# Mutating a nanobody against small ribosomal subunit protein bS6

Target, bS6 from Nitrospirota: MNIYENVVILNASLPDEEINSSVSKITDIIINAGGEVIAAEMWGRRKLSYEIQKQNKGFYAMLIFKAPPPTVKKLEDFYKVLDSVIKYMVIKLDPKQVKHLEKPQTSEAEAAPPQTSETEPAPPQTGEAEPAPMEA

Starting nanobody, numbered sequentially along the chain: EVQLVESGGGLVQPGGSLRLSCTTSTSLFRLNAMGWYRQAPGKQRELVASISIAGKTDYADSMKGRFTISRDNARNTVFLEMNNLTTEDTAVYYCNAEQRRSPYDAEDYWGQGTQVTVSS

Computed backbone of the complex, before any changes:
């Protein structure tokens, strides 16, 4: 079992549902090969530094996964035939590089109830920043 | 965007059982840590159970042995099996999904909640 970082760039012109389905299929390949996803980050739609396949934006997803080495070839072969993928990179990681990403997943930022007070905070009407008064 | 729909709540007698479900319309379900929280009237919301992307489970101490969290990645559904219910389990139960955007930032998605009432 090795740990890998997989960054994939998907066609940002596709509907979110199709993008999500493609990421799900990627995850299925990892799981079906006997691996597991350790972490996932959905970076979202971003401008590309150069045009790829007539696109100037891509949807970026990053997966950290643990899997047997043959999994990488299966993934890369899948990426080569999947129309929704415009670029990918799979890198083997040292266990030290991912130790902080293997922390237990908790909702500590959401340990308090979601802000379910009956008073929904007004949308921040602070586009005009309230500068601190200059001190005298 | 992840949208969550809870179901399976309702009225049950003490000692009874219920199974809660939470389904999403997106196929990114397996890339989220999932959790069940509950909030009784006048109390703070509390964690009931969580399940990681990899399927590792964690339970609040008072729920161990009575409640079981599980996930069905093929159906984009997380479950909470609740057994031996007591009136103290009466609450609104919320499904939570955590989608990481970076090591330091995550979006949390919440369902609207499903009412569980344990009453004779």
């Amino acid at each position: 079992m090795n740990i890998y970082e997989n960054v994939v760039i998907l066609n940002a012109s596709l509907p979110d549902e199709e993008i999500n389905s493609s990421v799900s299929k990627i995850t299925d390949i990892i799981i079906n090969a006997g691996g597991e996803v350790i972490a996932a980050e959905m970076w979202g739609r971003r401008k590309l530094s150069y045009e790829i396949q007539k696109q100037n934006k891509g949807f970026y997803a990053m997966l950290i996964f643990k899997a047997p080495p043959p999994t990488v070839k299966k993934l890369e072969d899948f990426y080569k035939v999947l129309d929704s993928v415009i670029k990918y990179m799979v890198i083997k990681l040292d266990p030290k590089q991912v130790k902080h990403l293997e922390k237990p997943q908790t909702s500590e930022a959401e340990a308090a109830p979601p802000q379910t007070s009956e008073t929904e905070p007004a949308p921040p009407q602070t586009g005009e920043a309230e500068p601190a008064p200059m001190e005298a | 965007e992840v949208q969550l729909v809870e179901s399976g709540g309702g009225l049950v007698q003490p000692g009874g059982s219920l199974r809660l479900s939470c389904t999403t319309s997106t196929s990114l379900f397996r890339l989220n840590a999932m959790g069940w929280y509950r909030q009784a009237p006048g109390k703070q919301r509390e964690l009931v159970a969580s399940i990681s992307i990899a399927g590792k489970t964690d339970y609040a101490d008072s729920m161990k042995g009575r409640f079981t969290i599980s996930r069905d990645n093929a159906r984009n559904t997380v479950f909470l099996e609740m057994n031996n219910l007591t009136t103290e389990d009466t609450a609104v139960y919320y499904c939570n999904a955590e989608q990481r955007r970076s090591p330091y930032d995550a979006e949390d998605y919440w369902g609207q909640g499903t009412q569980v009432t344990v009453s004779s």

All structures and binding effects described here were computed, not measured.

## Round 1: D to N at position 58, P to R at position 103

This pair of mutations was a predicted improvement on the starting design and became the current lead. In the binder's CDR3, P103 had rested against target E41. As the pose shifted, R103 hydrogen-bonded to E41 through its backbone and packed against target L101. Proline lacks a backbone NH, so replacing it may have helped. CDR2 position 58 made no lasting contact either way, though neither mutation was tested alone.

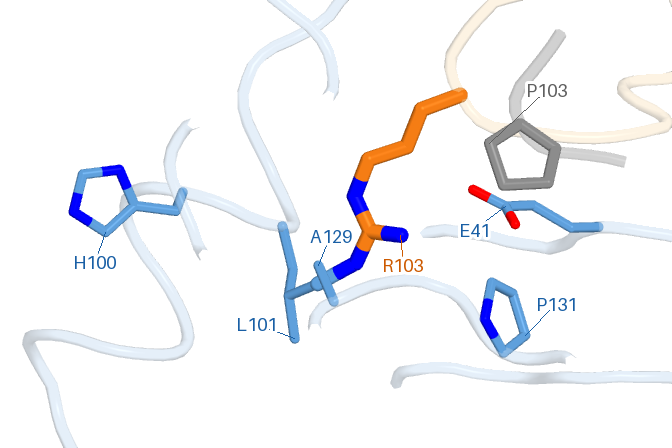
P to R at position 103 near target E41 and L101, with the old side chain gray and overlaid on the new pose, the new one orange and the target blue. In every panel, a dashed line is a polar contact in that particular model; the text counts only contacts that most of the models share.

## Round 2: D to Y at position 108

With tyrosine here, the modelled association deteriorated, and the current lead stood. The aspartate, in CDR3, had no stable contact, and tyrosine only grazed target S117 and T119. The pose moved: binder L31 gained target V23, but binder L28 lost it, and binder R30 lost target T27 and I31. Those CDR1 losses probably outweighed the gains.

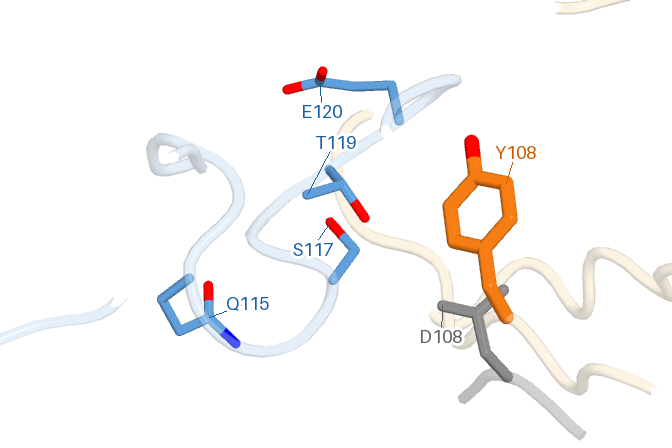
D to Y at position 108, with target S117 and T119.

## Round 3: R to I at position 100, R to H at position 103

The binder's predicted hold became far looser, and both mutations were dropped. Binder R100 had packed against target E41 and shared a backbone hydrogen bond with target M42, while binder R103 also engaged E41. No reliable pose emerged. Removing positive charge beside a glutamate was a plausible cause.

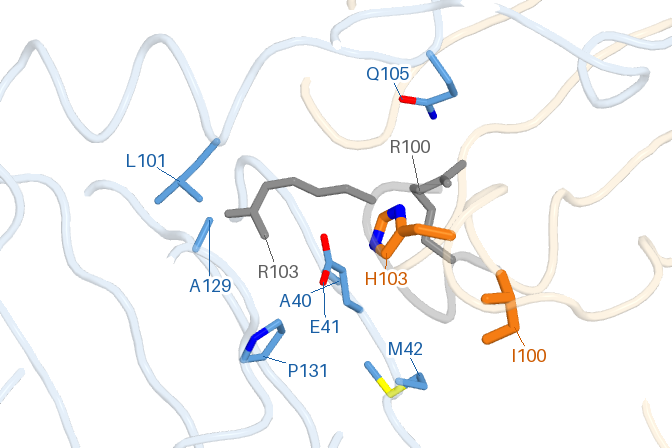
R to I at position 100 and R to H at position 103 on the earlier pose, near target E41, M42 and L101.

## Round 4: I to N at position 53, R to I at position 100, Y to F at position 104

This variant was predicted to associate far less readily than the current lead and was discarded. In CDR2, I53 had covered target V37, A39 and A40, a nonpolar patch ill suited to asparagine. Binder R100 was again removed, while binder Y104 had no regular partner. With no dependable pose, the effects could not be separated.

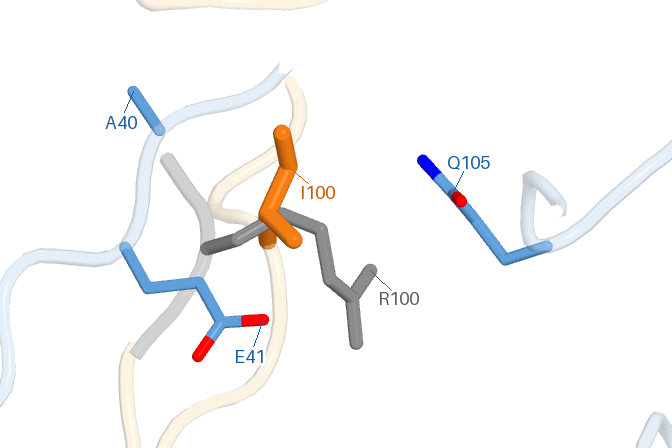
R to I at position 100 on the earlier pose, near target A40 and E41.

## Round 5: R to L at position 103, Y to V at position 104

The variant showed much poorer computed binding, had no trustworthy pose and was set aside. Binder Y104 had lacked steady contacts, making the loss of binder R103, beside target E41 and L101, the likelier cause. Two β-branched or branched aliphatic replacements could also have reshaped the loop.

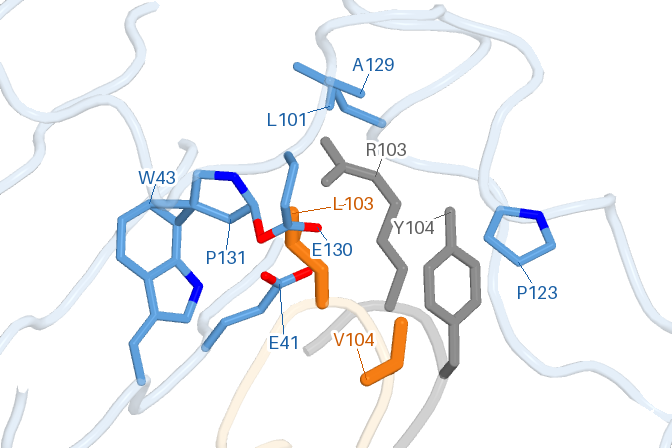
R to L at position 103 and Y to V at position 104 on the earlier pose, near target E41, W43 and L101.

## Round 6: E to D at position 98, R to S at position 100, S to K at position 102

These CDR3 mutations badly hurt predicted binding and were not kept. Binder E98 had no persistent contact, and binder S102 only brushed target E41. Serine at 100 could not match arginine's reach or charge, but the pose was too uncertain to single out a cause.

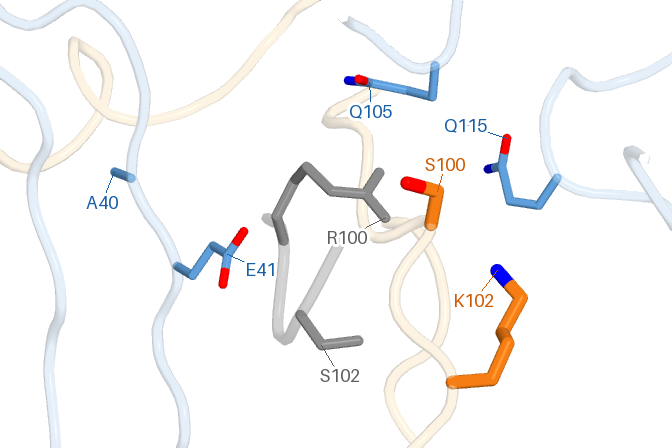
R to S at position 100 and S to K at position 102 on the earlier pose, near target A40 and E41.

## Round 7: R to N at position 103

Asparagine was a large predicted setback, leaving the current lead in place. This mutation alone left no credible pose. Like histidine and leucine, asparagine retains a backbone NH, so that group was apparently insufficient. Arginine's length and charge near target E41 probably mattered, although the original proline had allowed a pose without them.

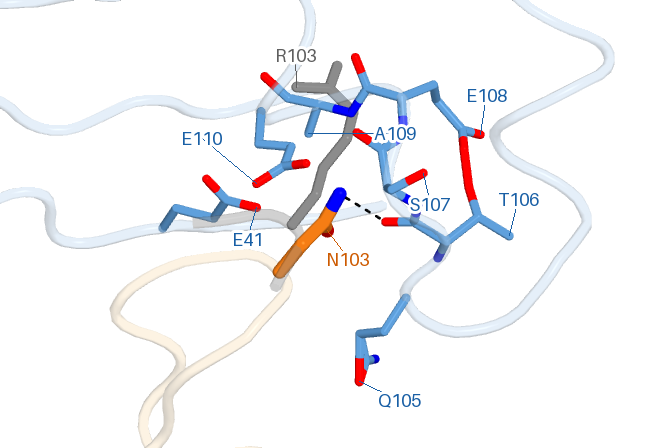
R to N at position 103, with target E41, Q105 and T106.

## Round 8: A to P at position 54

With proline, the modelled association improved, and this variant became the current lead. In CDR2, alanine had only skimmed target V37 and I38. In the shifted pose, proline packed against I38. Its ring offered more nonpolar surface and may also have stiffened the loop.

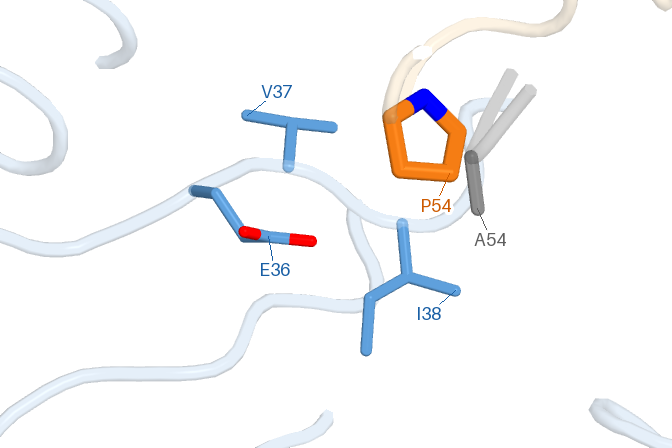
A to P at position 54, with target E36, V37 and I38.

## Round 9: S to D at position 27, L to M at position 28, R to K at position 30

The computed hold was far looser, with no reliable pose, and the mutations were rejected. All lay in CDR1, facing a target helix. Binder S27 had made a backbone hydrogen bond to target S24, and binder L28 had nestled against target N20, V23 and S24. Binder R30 had lain along target T27 and I31, forming a salt bridge with target D28. Even conservative replacements may have upset this fit, as might the added negative charge.

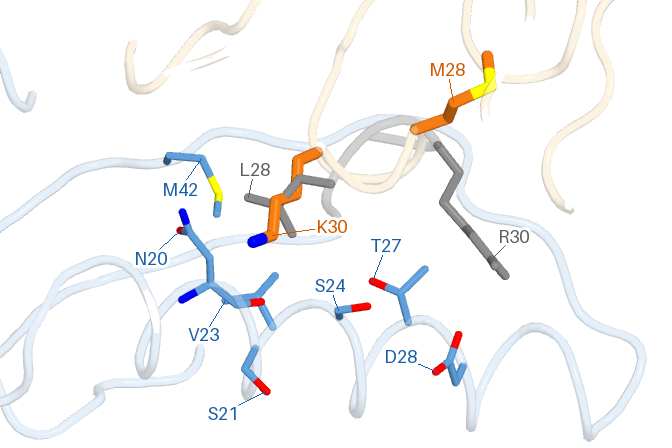
L to M at position 28 and R to K at position 30 on the earlier pose, near target V23, T27 and D28.

## Round 10: A to P at position 33, D to Y at position 105

This variant was predicted to associate about as readily as the current lead, which was retained. Neither position, in CDR1 and CDR3 respectively, held a contact before or after. As the pose shifted, binder R30 gained hydrogen bonds to target S24 while binder S27 lost its own, perhaps an even trade.

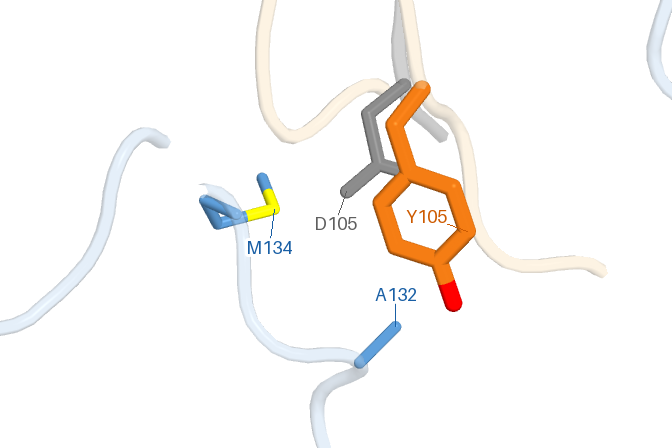
D to Y at position 105, with the old binder overlaid, near target A132 and M134.

## Round 11: L to F at position 28, Y to F at position 104, D to S at position 105

The variant showed poorer predicted binding and was dropped. Binder F28 kept target N20 and V23 but lost S24, as did binder S27 in the altered pose. Binder position 104 lost its contact with target P113, and 105 remained unengaged. The bulkier ring at 28 may have fitted the helix less well, though it was not tested alone.

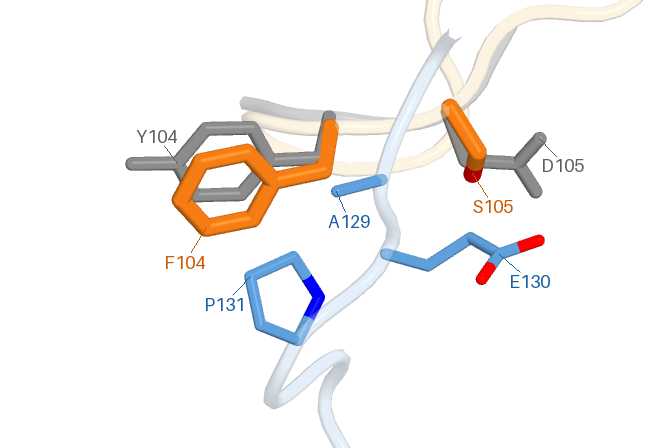
Y to F at position 104 and D to S at position 105, with the old binder overlaid, near target A129, E130 and P131.

## Round 12: Y to R at position 104

Arginine left predicted binding essentially unchanged and was not adopted. Tyrosine had rested on target P113, whereas arginine, in a shifted pose, only glanced off target Q125. Both partners lie in the proline-rich, probably flexible tail, suggesting that this position contributed little.

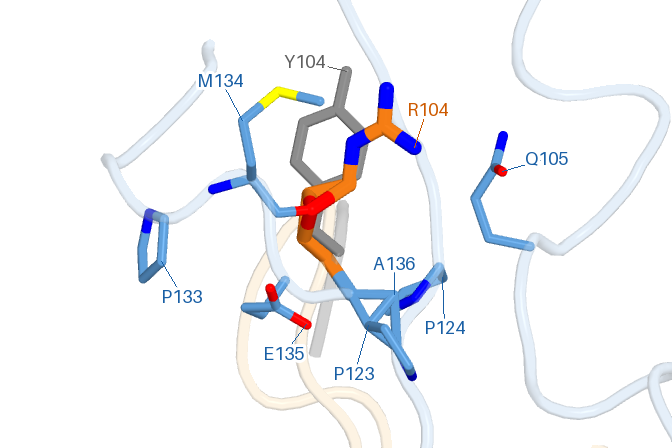
Y to R at position 104, with the old binder overlaid, near target P123 and P124.

## Round 13: L to Q at position 28

Glutamine was a severe predicted setback, and leucine stayed. No dependable pose remained once the side chain against target N20, V23 and S24 became polar. Since variants carrying methionine or phenylalanine also fared worse, leucine's shape may have mattered alongside its hydrophobicity.

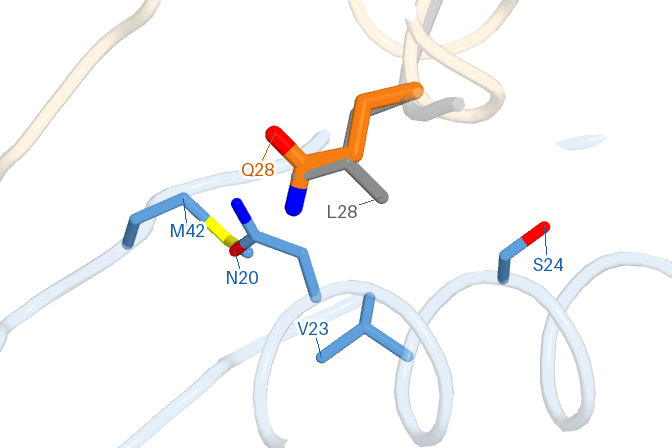
L to Q at position 28 on the earlier pose, near target N20, V23 and S24.

## Round 14: S to I at position 27

With isoleucine, the computed association improved, giving a new current lead. The backbone hydrogen bond to target S24 gave way to packing against target N20, S21 and S24. The pose adjusted, and binder P54 also reached target E36. Covering more of the helix probably repaid the lost bond, showing that a nonpolar side chain can suit polar neighbours.

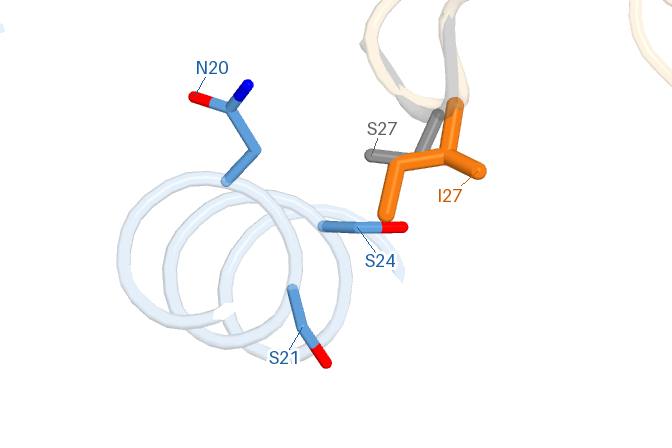
S to I at position 27, with target N20, S21 and S24.

## Round 15: K to S at position 56, D to Y at position 105, D to Y at position 108

The predicted hold tightened, and all three mutations entered the current lead. None of the old residues had a stable contact. In the new pose, CDR2 residue S56 hydrogen-bonded to the backbone of target E102 and packed against target P104. Binder S52 and N58 also met P104, and binder S50 bonded to the backbone of target Q105. Binder Y108 lay against target E110, while binder Y105 only brushed target M134.

A smaller residue at 56 may have let the tail settle onto CDR2, but credit could not be assigned. Tyrosine at 108 had been unfavorable alone in round 2, so it either depended on context or was carried by its companions.

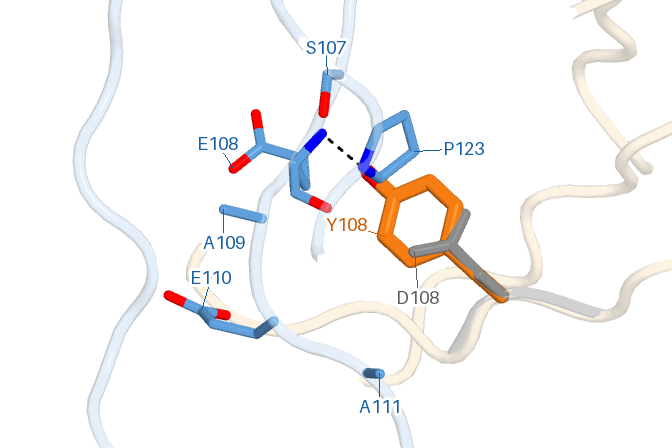
D to Y at position 108, with the old binder overlaid, near target A109, E110 and A111.

## Round 16: I to P at position 53, R to L at position 100

This variant was predicted to associate far less readily, gave no convincing pose and was discarded. Binder I53 had spanned target V37, I38 and A39, which proline would struggle to cover. Leucine removed the charge beside target E41. Either loss could have been responsible.

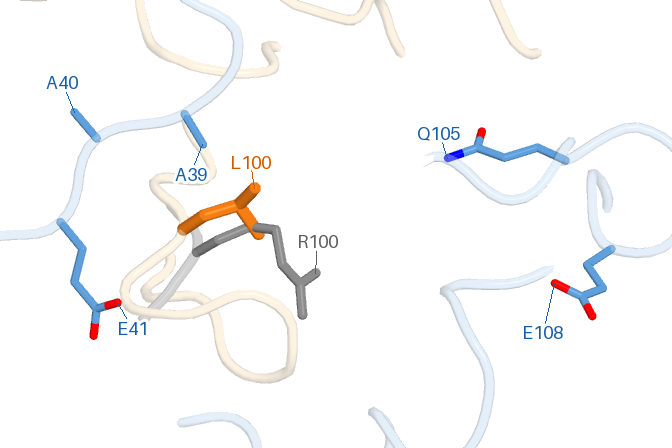
R to L at position 100, with target A39, A40 and E41.

## Round 17: S to P at position 102

The proline variant showed much poorer modelled binding and was rejected. Serine had only lightly touched target E41 and W43, so contacts alone did not explain the lack of a reliable pose. Proline may have distorted the CDR3 backbone between binder R100 and R103.

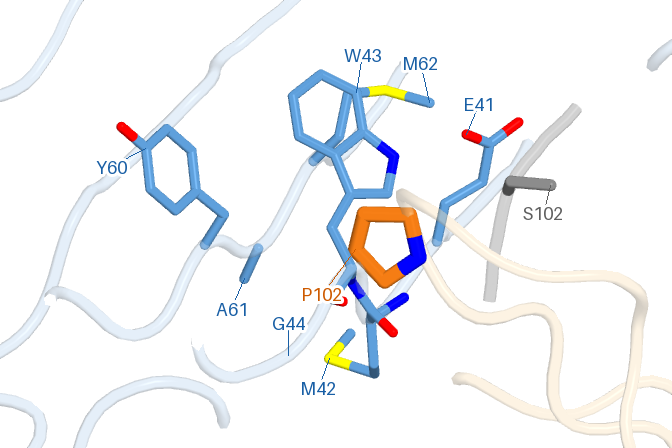
S to P at position 102 on the earlier pose, near target E41, M42 and W43.

## Round 18: S to L at position 52

Leucine greatly hurt predicted binding, and the current lead was unchanged. In CDR2, serine had sat against target P104. No trustworthy pose emerged with leucine, perhaps because the site had too little room.

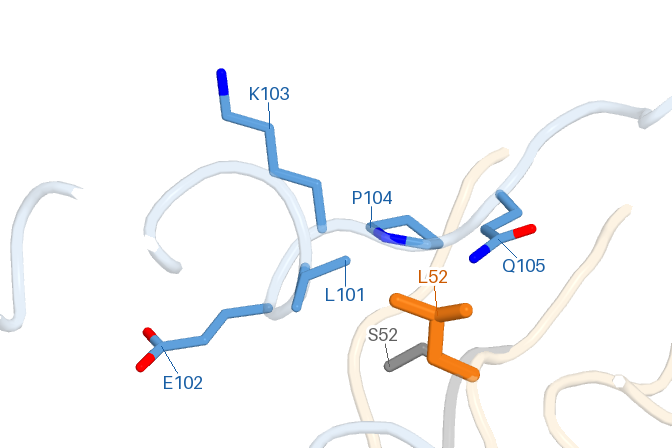
S to L at position 52 on the earlier pose, near target K103, P104 and Q105.

## The final design

The best design came from round 15 and combined the mutations of rounds 1, 8, 14 and 15. It was predicted to bind far better than the start, with a confidently modelled interface.

Final sequence: EVQLVESGGGLVQPGGSLRLSCTTSTILFRLNAMGWYRQAPGKQRELVASISIPGSTNYADSMKGRFTISRDNARNTVFLEMNNLTTEDTAVYYCNAEQRRSRYYAEYYWGQGTQVTVSS

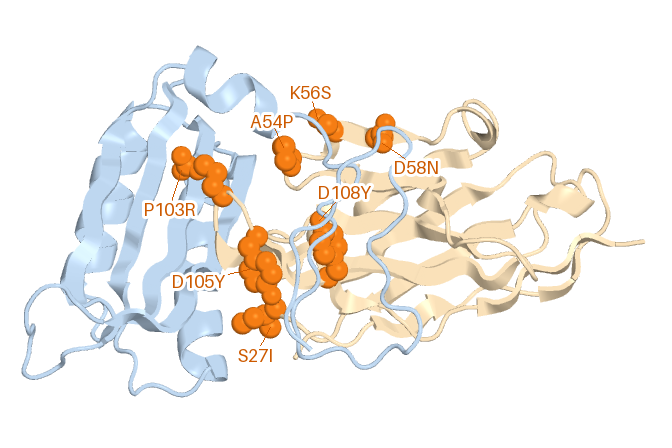
The final complex, with the target pale blue, the binder pale orange and the mutated side chains as orange spheres.

## What the target wants from a binder

Against the target helix from N20 to I31, the predictions favored binder I27 and L28 for nonpolar packing, beside the long side chain of R30. Binder L31, I53 and P54 supplied hydrophobic cover for the target strand from V37 to A40.

At target E41 and M42, they favored a CDR3 that offered backbone hydrogen bonds from R100, R101 and R103. Arginine at 103 was supported by a single mutation. Every variant lacking R100 fared far worse, though each carried other changes.

Around target P104 and Q105, the favored design had small polar residues at binder positions 50, 52 and 56. These contacts with a probably mobile tail deserve more caution.

The predictions argued against a polar residue at binder position 28, bulk at 52, proline at 102 and replacing I53 or either arginine at 100 and 103. Binder positions 104 and 105 appeared more tolerant.